The target is an HTH cro/C1-type domain-containing protein from Bacillota.

Target sequence: MPISIKLKEILKERDLSQRELARITGLRPNTISHLCSDNVDRVYLSTIETVCKVLDIDIQELIEVE

Starting nanobody (VHH), numbered sequentially along the chain: QWQLVESGGGLVQAGGSLRLSCTASGFTYPVTMEGWYRQTAGNEREWVAFIYSSGRILYADSVEGRFTISRDNAKNTVYLQMNSLKPEDTAVYYCAALERNYRIGRGKMYWGQGTPVTVSS

Predicted structure:
């Protein structure tokens, strides 16, 4: 995949569960689990913004172009 | 060499209060987010609170309204004021810090050694 979402890896680095991230962000648990899956082809910009703010990362750290 | 030094743990009766401290030193890049995690016996570490360099603060639902996180920048120290303590708050509390260089990556999270808190009924 030329574009990948690194959320699963970042959560492991931060010792945060998907459930905890959903609570912190106010996002649905299914939104978080989908972002951690292998086949994400679309995502709302507001979701990206919220996740990046909570994890204190830039977009390029969440979404990698390979 | 980086250090995170926690203090303030101990034994307290239910309904009581404790104040935890964590002093950070020796990091090469800015610490942009700090917080507290806790771990009860037989369970995974769980998030308690974050404070960001911007001043933004977030709490786990289980502690909101009872715990207050704050930062003294002059002392490079983060505090967790724990009020209205319950037996279920019994855990080892870990200070955490995110060291981040915005030019090279998303940063690295570091944890202290932990300070035990016991809340007796």
């Amino acid at each position: 995949m030329p574009i990948s979402i690194k959320l699963k890896e970042i959560l492991k680095e931060r010792d945060l569960s998907q459930r905890e991230l959903a609570r912190i962000t106010g996002l649905r648990p299914n939104t978080i689990s989908h972002l951690c899956s292998d086949n994400v082809d679309r995502v709302y910009l507001s979701t990206i913004e919220t996740v990046c703010k909570v994890l204190d990362i830039d977009i390029q750290e969440l979404i990698e172009v390979e | 060499q980086w250090q995170l030094v926690e203090s303030g743990g101990g034994l307290v009766q239910a309904g009581g209060s404790l104040r935890l401290s964590c002093t950070a030193s020796g990091f090469t890049y800015p610490v942009t987010m700090e917080g507290w995690y806790r771990q009860t016996a037989g369970n995974e570490r769980e998030w308690v609170a974050f404070i960001y360099s911007s001043g933004r603060i977030l709490y786990a639902d289980s502690v909101e309204g009872r715990f207050t996180i704050s930062r003294d920048n002059a002392k490079n120290t983060v505090y967790l004021q724990m009020n209205s303590l319950k037996p279920e708050d019994t855990a080892v509390y870990y200070c955490a810090a995110l060291e981040r260089n915005y030019r090279i990556g998303r940063g690295k999270m570091y944890w202290g050694q932990g300070t035990p808190v016991t809340v007796s009924s």

Nothing here has been measured: every structure and every effect on binding is a computed prediction.

Round 1 makes Tyr102Phe/Gly105Asn in the binder's CDR3 loop, and predicted affinity falls. Tyr102 starts out grazing the target's Asp56 and Asp58, and Gly105 its Glu61. With the tyrosine hydroxyl gone and a side chain added at 105, the binder can no longer be placed reliably on the target. Such faint contacts do not explain the loss, and the starting design stays.

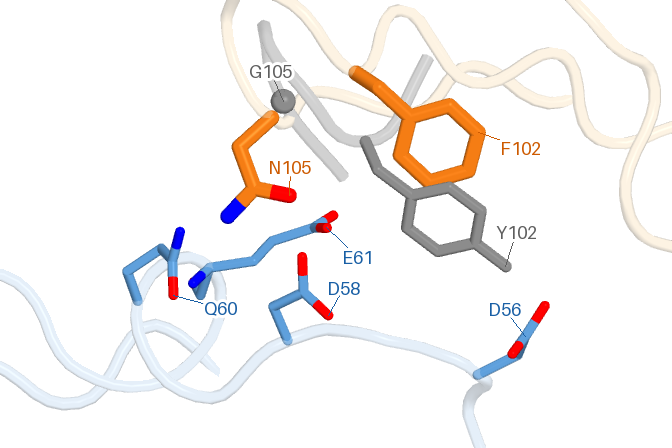
Tyr102Phe/Gly105Asn, with old side chains in gray, new ones in orange, and target Asp56, Asp58, Gln60 and Glu61 in blue. Dashes in these pictures mark polar contacts in a single prediction; the text counts only contacts that most of the models share.

Round 2 tries Leu98Tyr/Met109Gln, also in CDR3, and gives a far poorer predicted binder. Both original side chains rest against the target's Arg14, and Leu98 also meets its Asp56. The variant has no dependable modelled complex. A bulky ring and a polar amide may cover arginine's long side chain less well, though their effects cannot be separated.

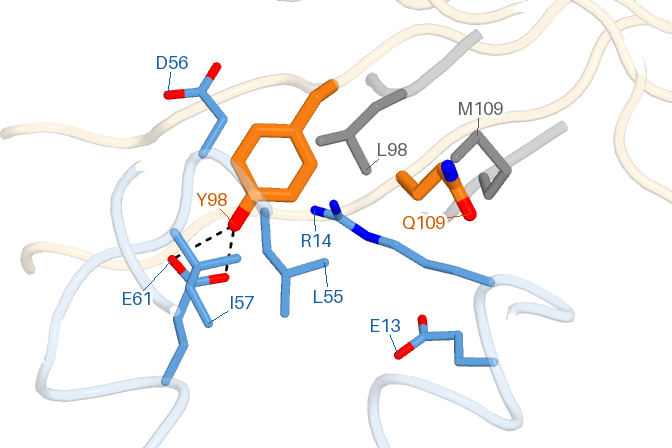
Leu98Tyr/Met109Gln, with target residues including Arg14 and Asp56.

In round 3, the CDR3 substitution Arg106Tyr is predicted to be very harmful. Arg106 lies against the target's Ile10, Ile57 and Glu61, forms a salt bridge with Glu13, and hydrogen-bonds through its backbone to Arg14 and Glu61. With tyrosine, the binding mode becomes uncertain. A stiff, neutral ring is probably a poor stand-in for a flexible positive side chain among these acidic residues.

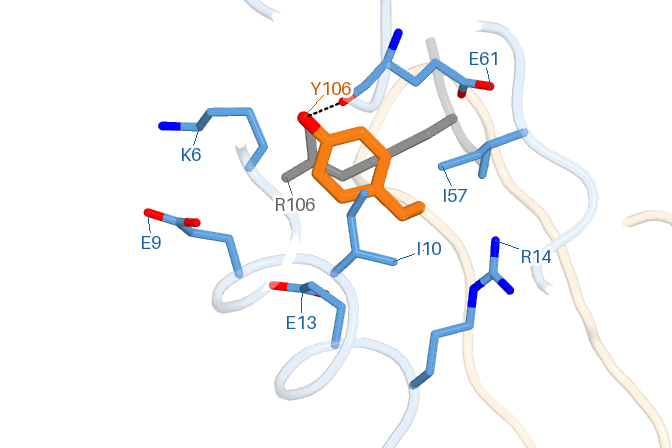
Arg106Tyr, with target residues including Ile10, Glu13, Arg14, Ile57 and Glu61.

Round 4 brings Leu98Ile/Gly105Tyr to CDR3, and predicted affinity falls steeply. No reliable complex emerges. Isoleucine is as hydrophobic as leucine but branches closer to the backbone, which could spoil the fit against the target's Arg14 and Asp56. The large ring replacing Gly105 could also be responsible.

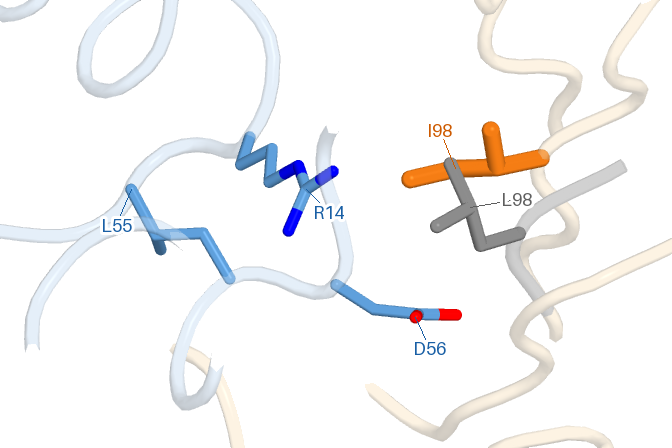
Leu98Ile, with target Arg14, Leu55 and Asp56.

The CDR3 variant in round 5, Leu98Arg/Arg106Lys, is expected to be a much weaker binder. Its placement is uncertain, so any explanation rests on the old contacts. Arginine at 98 would bring a positive charge next to the target's Arg14. Lysine at 106 keeps the charge that pairs with the target's Glu13, but is shorter and lacks arginine's broad, flat tip.

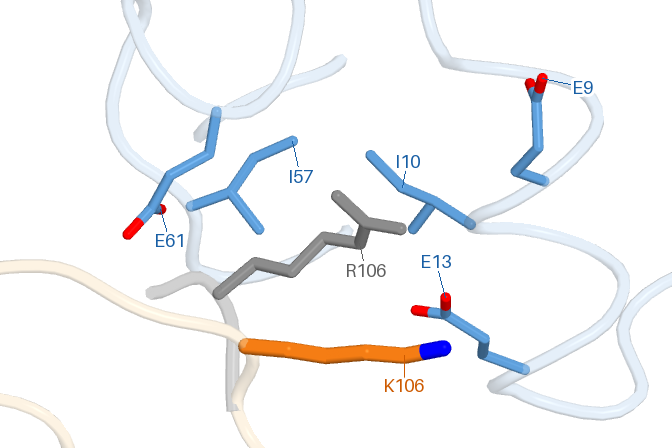
Arg106Lys laid onto the earlier design's pose, with target residues including Ile10, Glu13, Ile57 and Glu61.

Round 6 makes Leu58Tyr/Gly105Pro, in CDR2 and CDR3 respectively, and predicted affinity rises. Where Leu58 only brushes the target's Ile24, Tyr58 sits against both Ile24 and Val54. Pro105 makes fuller contact with the target's Glu61 than glycine does, and the binder's Arg56 now leans on the target's Lys53 and hydrogen-bonds to its backbone. The ring plausibly covers more hydrophobic surface while proline steadies the loop, but neither is tested alone. Both carry forward in the best design so far.

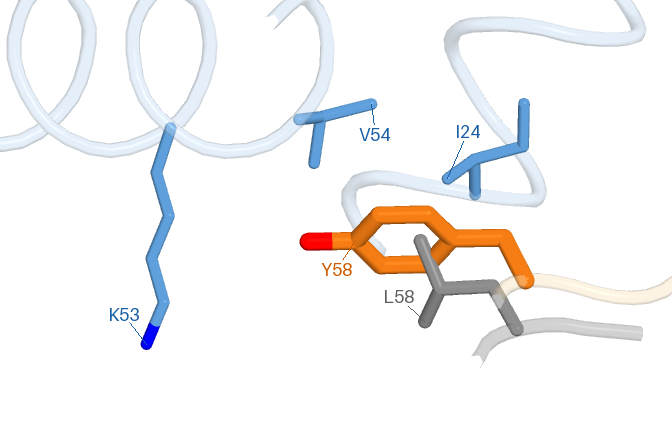
Leu58Tyr, with target Ile24, Lys53 and Val54.

Round 7 applies Tyr58Asn/Arg100Asn to that design and yields a far poorer predicted binder. The first substitution takes the ring away from the target's Ile24 and Val54. The second removes a CDR3 arginine that hydrogen-bonds to the backbone of the target's Asp56 and pairs with its Glu61. Short, neutral asparagine seems ill suited to either job, and the variant finds no convincing position on the target.

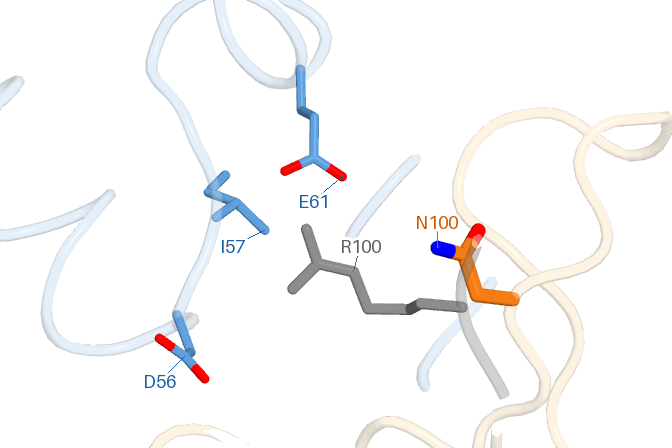
Arg100Asn, with target Asp56, Ile57 and Glu61.

In round 8, Ser54Asp in CDR2 is predicted to be helpful. Neither serine nor aspartate keeps up a contact with the target, although over in CDR3 the binder's Arg106 gains packing against the target's Ile57. The local contacts do not explain the improvement. Asp54 joins the best design so far.

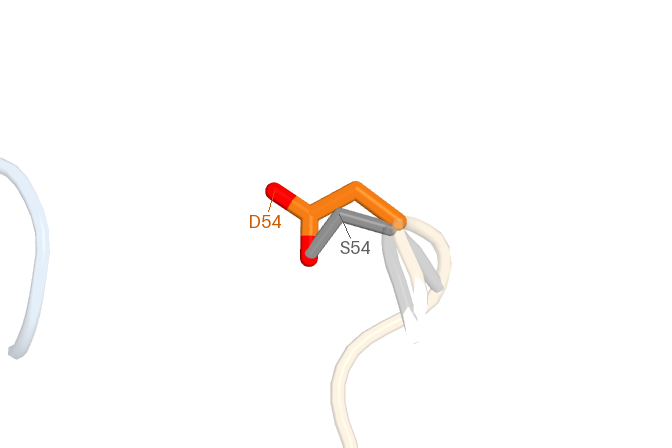
Ser54Asp, with the old binder laid onto the new pose and no target residue close enough to draw.

Round 9 stays in CDR2 with Tyr52Ala/Tyr58Met, and predicted affinity falls sharply. Hydrophobic contact survives, with Ala52 against the target's Ile24 and Val54, and Met58 against its Glu20 and Ile24. Alanine, however, cannot make Tyr52's hydrogen bond to the backbone of the target's Val54. Hydrogen bonds also vanish from the binder's Thr32, Tyr37 and Arg56 to the target's Asp56, Arg14 and Lys53, respectively. One or both tyrosines may therefore help hold the wider interface in register.

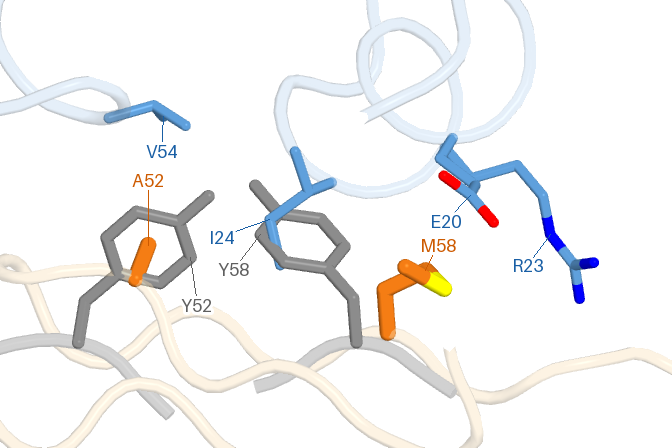
Tyr52Ala/Tyr58Met, with the old binder laid onto the new pose, and target Glu20, Arg23, Ile24 and Val54.

Round 10 tests Tyr52Arg alone, and the result is expected to be a far weaker binder. Arginine keeps a hydrogen bond to the backbone of the target's Val54 and adds one to that of Leu55, but brings its charge close to the target's Arg14. The binder's Glu34 likewise ends up near the target's negative Asp56. Ser53 of the binder takes over from Thr32 in bonding to that aspartate, and the binder's Asp61 loses its salt bridge to the target's Arg23. Repulsion and lost contacts appear to outweigh the new hydrogen bonds.

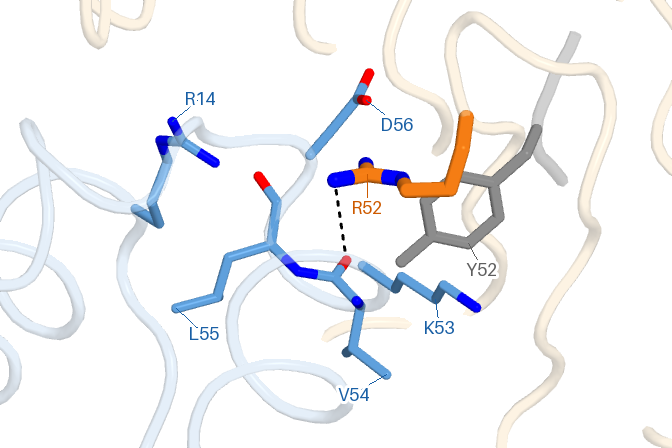
Tyr52Arg, with target Arg14, Lys53, Val54, Leu55 and Asp56.

Round 11 combines CDR1 and CDR3 substitutions in Met33Gln/Pro105Tyr, which is predicted to be very harmful. Before and after, position 33 only skims the target around Arg14 and Val54, as does position 105 at Glu61. Elsewhere, the binder's Arg100 gains a salt bridge to the target's Asp58, while Arg106 loses its hold on the target's Ile57 and Glu64. Removing proline may let CDR3 shift, but the contacts do not clearly account for so large a loss.

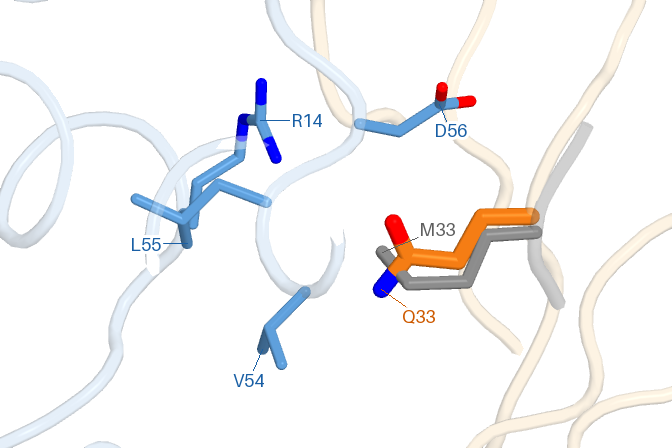
Met33Gln, with target Arg14, Val54, Leu55 and Asp56.

With Tyr58Ile/Met109Gly in round 12, predicted affinity falls a long way. The CDR2 ring on the target's Ile24 gives way to a smaller, branched side chain, and the CDR3 side chain lying on the target's Arg14 disappears altogether. The modelled complex is too uncertain to read, but lost packing at either site is a plausible cause.

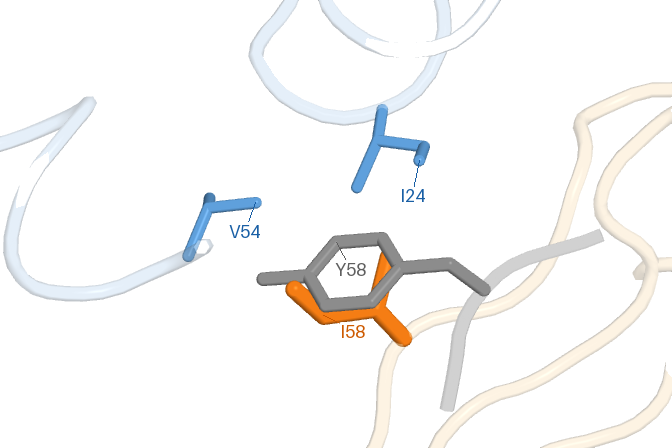
Tyr58Ile, with target Ile24 and Val54.

Round 13 makes Leu98His in CDR3, giving a poorer predicted binder. Histidine still fits against the target's Arg14 and Asp56 and now hydrogen-bonds to both. The binder's Arg100 also gains salt bridges to the target's Asp56 and Asp58, while Arg106 loses its backbone hydrogen bond to the target's Glu61. On contacts alone this might look like progress. One possibility is that the new bonds do not repay the cost of stripping water from a polar ring, a cost leucine avoids.

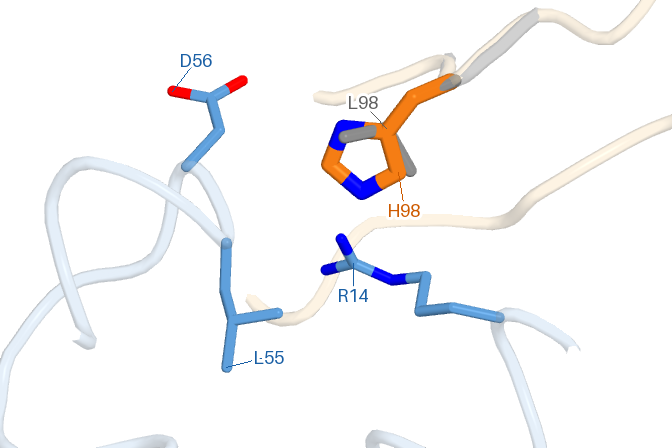
Leu98His, with target Arg14, Leu55 and Asp56.

In round 14, Leu98Gln/Arg100Leu is expected to make a much weaker binder. Glutamine puts a polar group where leucine meets the target's Arg14 and Asp56. Leucine at 100 can supply neither arginine's hydrogen bond to the backbone of that Asp56 nor its salt bridge to the target's Glu61. Either mismatch in CDR3 could explain why no trustworthy complex is predicted.

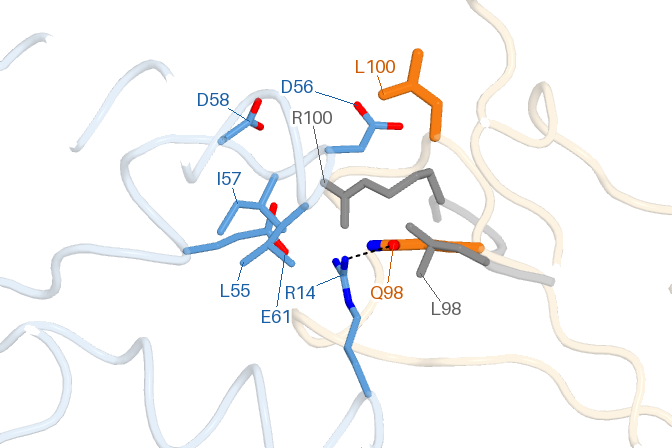
Leu98Gln/Arg100Leu, with target residues including Arg14, Asp56, Asp58 and Glu61.

Round 15 introduces Pro105Lys/Gly107Ser in CDR3, and the variant is a better predicted binder. Pro105 has only a light touch on the target's Glu61, whereas Lys105 lies along its Asp58 and Gln60. Gly107 has no lasting contact, whereas Ser107 hydrogen-bonds to the target's Arg14 and Glu61, reaching the latter through its backbone too.

Their neighbours adjust. The binder's Arg100 trades its salt bridge with the target's Glu61 for bridges to Asp56 and Asp58 and settles against Ile57, while Arg106 lets go of the target's Ile10 and Glu13. A small hydroxyl and a long, positive side chain probably suit this acidic patch, though the credit cannot be divided. Both enter the best design so far.

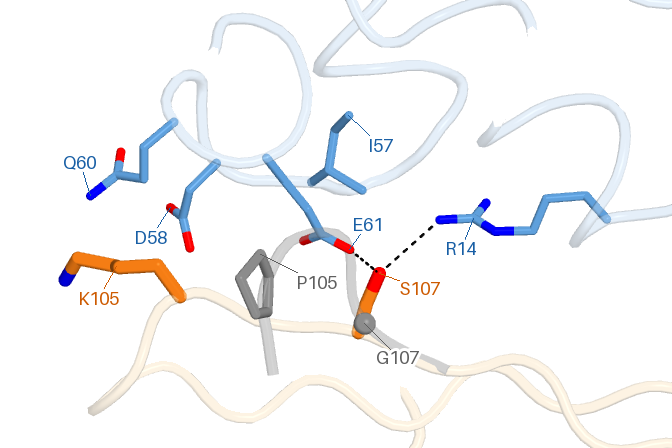
Pro105Lys/Gly107Ser, with the old binder laid onto the new pose, and target Arg14, Ile57, Asp58, Gln60 and Glu61.

Round 16 tries Leu98Thr, and predicted affinity falls greatly. The shorter threonine scarcely reaches the target's Arg14 and Asp56, both of which leucine presses against. The binder's Met33 and Ser107 pick up contacts with that aspartate, but Arg100 loses its hydrogen bond to the aspartate's backbone. Together with the histidine result, this suggests that position 98 needs both leucine's reach and its nonpolar character. Leucine stays.

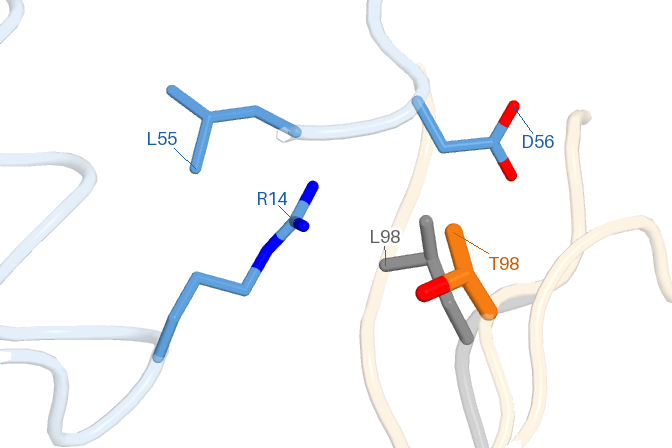
Leu98Thr, with target Arg14, Leu55 and Asp56.

The best design overall differs from the start by Ser54Asp/Leu58Tyr/Gly105Lys/Gly107Ser. It is a far better predicted binder than the starting nanobody, and its interface is modelled with confidence.

Final sequence: QWQLVESGGGLVQAGGSLRLSCTASGFTYPVTMEGWYRQTAGNEREWVAFIYSDGRIYYADSVEGRFTISRDNAKNTVYLQMNSLKPEDTAVYYCAALERNYRIKRSKMYWGQGTPVTVSS

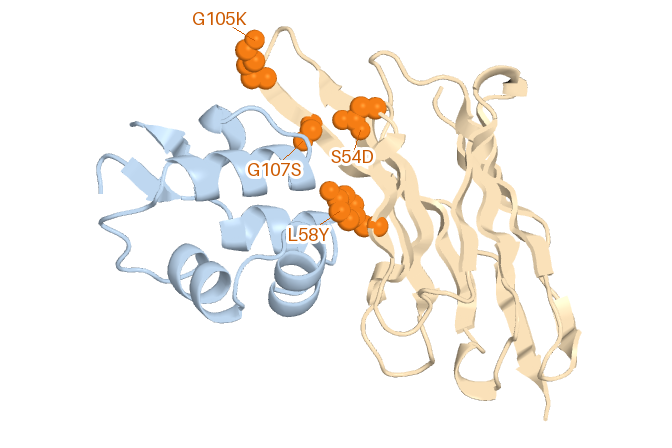
The whole final complex, with the target in pale blue, the binder in pale orange, and the side chains that differ from the start as orange spheres.

Against this target, the predictions favor a binder that surrounds Arg14 and Asp56. In the binder, Leu98, Met109, Tyr37 and Trp111 cover the arginine, while Thr32 and Arg100 make polar contacts with the aspartate. Leucine is the preferred side chain at 98: histidine and threonine each lower predicted affinity alone, as does every paired substitution that includes this position.

The target's acidic stretch from Asp56 to Glu61 appears to suit positive charge and hydrogen-bond donors in CDR3, namely arginine at 100 and the pairing of lysine at 105 with serine at 107. Arginine is also favored over tyrosine at 106 in the starting design, although its contacts fade from the final interface.

The target's hydrophobic Leu16, Ile24 and Val54 are met by the binder's aromatic Trp47, Phe50, Tyr52 and Tyr58, with Tyr52 also bonding to the target backbone. Framework charges complete the modelled site, Arg45 pairing with the target's Asp15, and Asp61 and Glu64 with its Arg23, though no round varies them. Aspartate is favored at binder position 54 for reasons the contacts leave open.

The predictions argue against shrinking the CDR2 tyrosines, removing the CDR3 arginines, or putting a positive charge at 52 or 98 beside the target's Arg14, with the caution that much of this evidence comes from paired substitutions. They also favor keeping a well-fitted leucine or tyrosine over trading it for extra hydrogen bonds.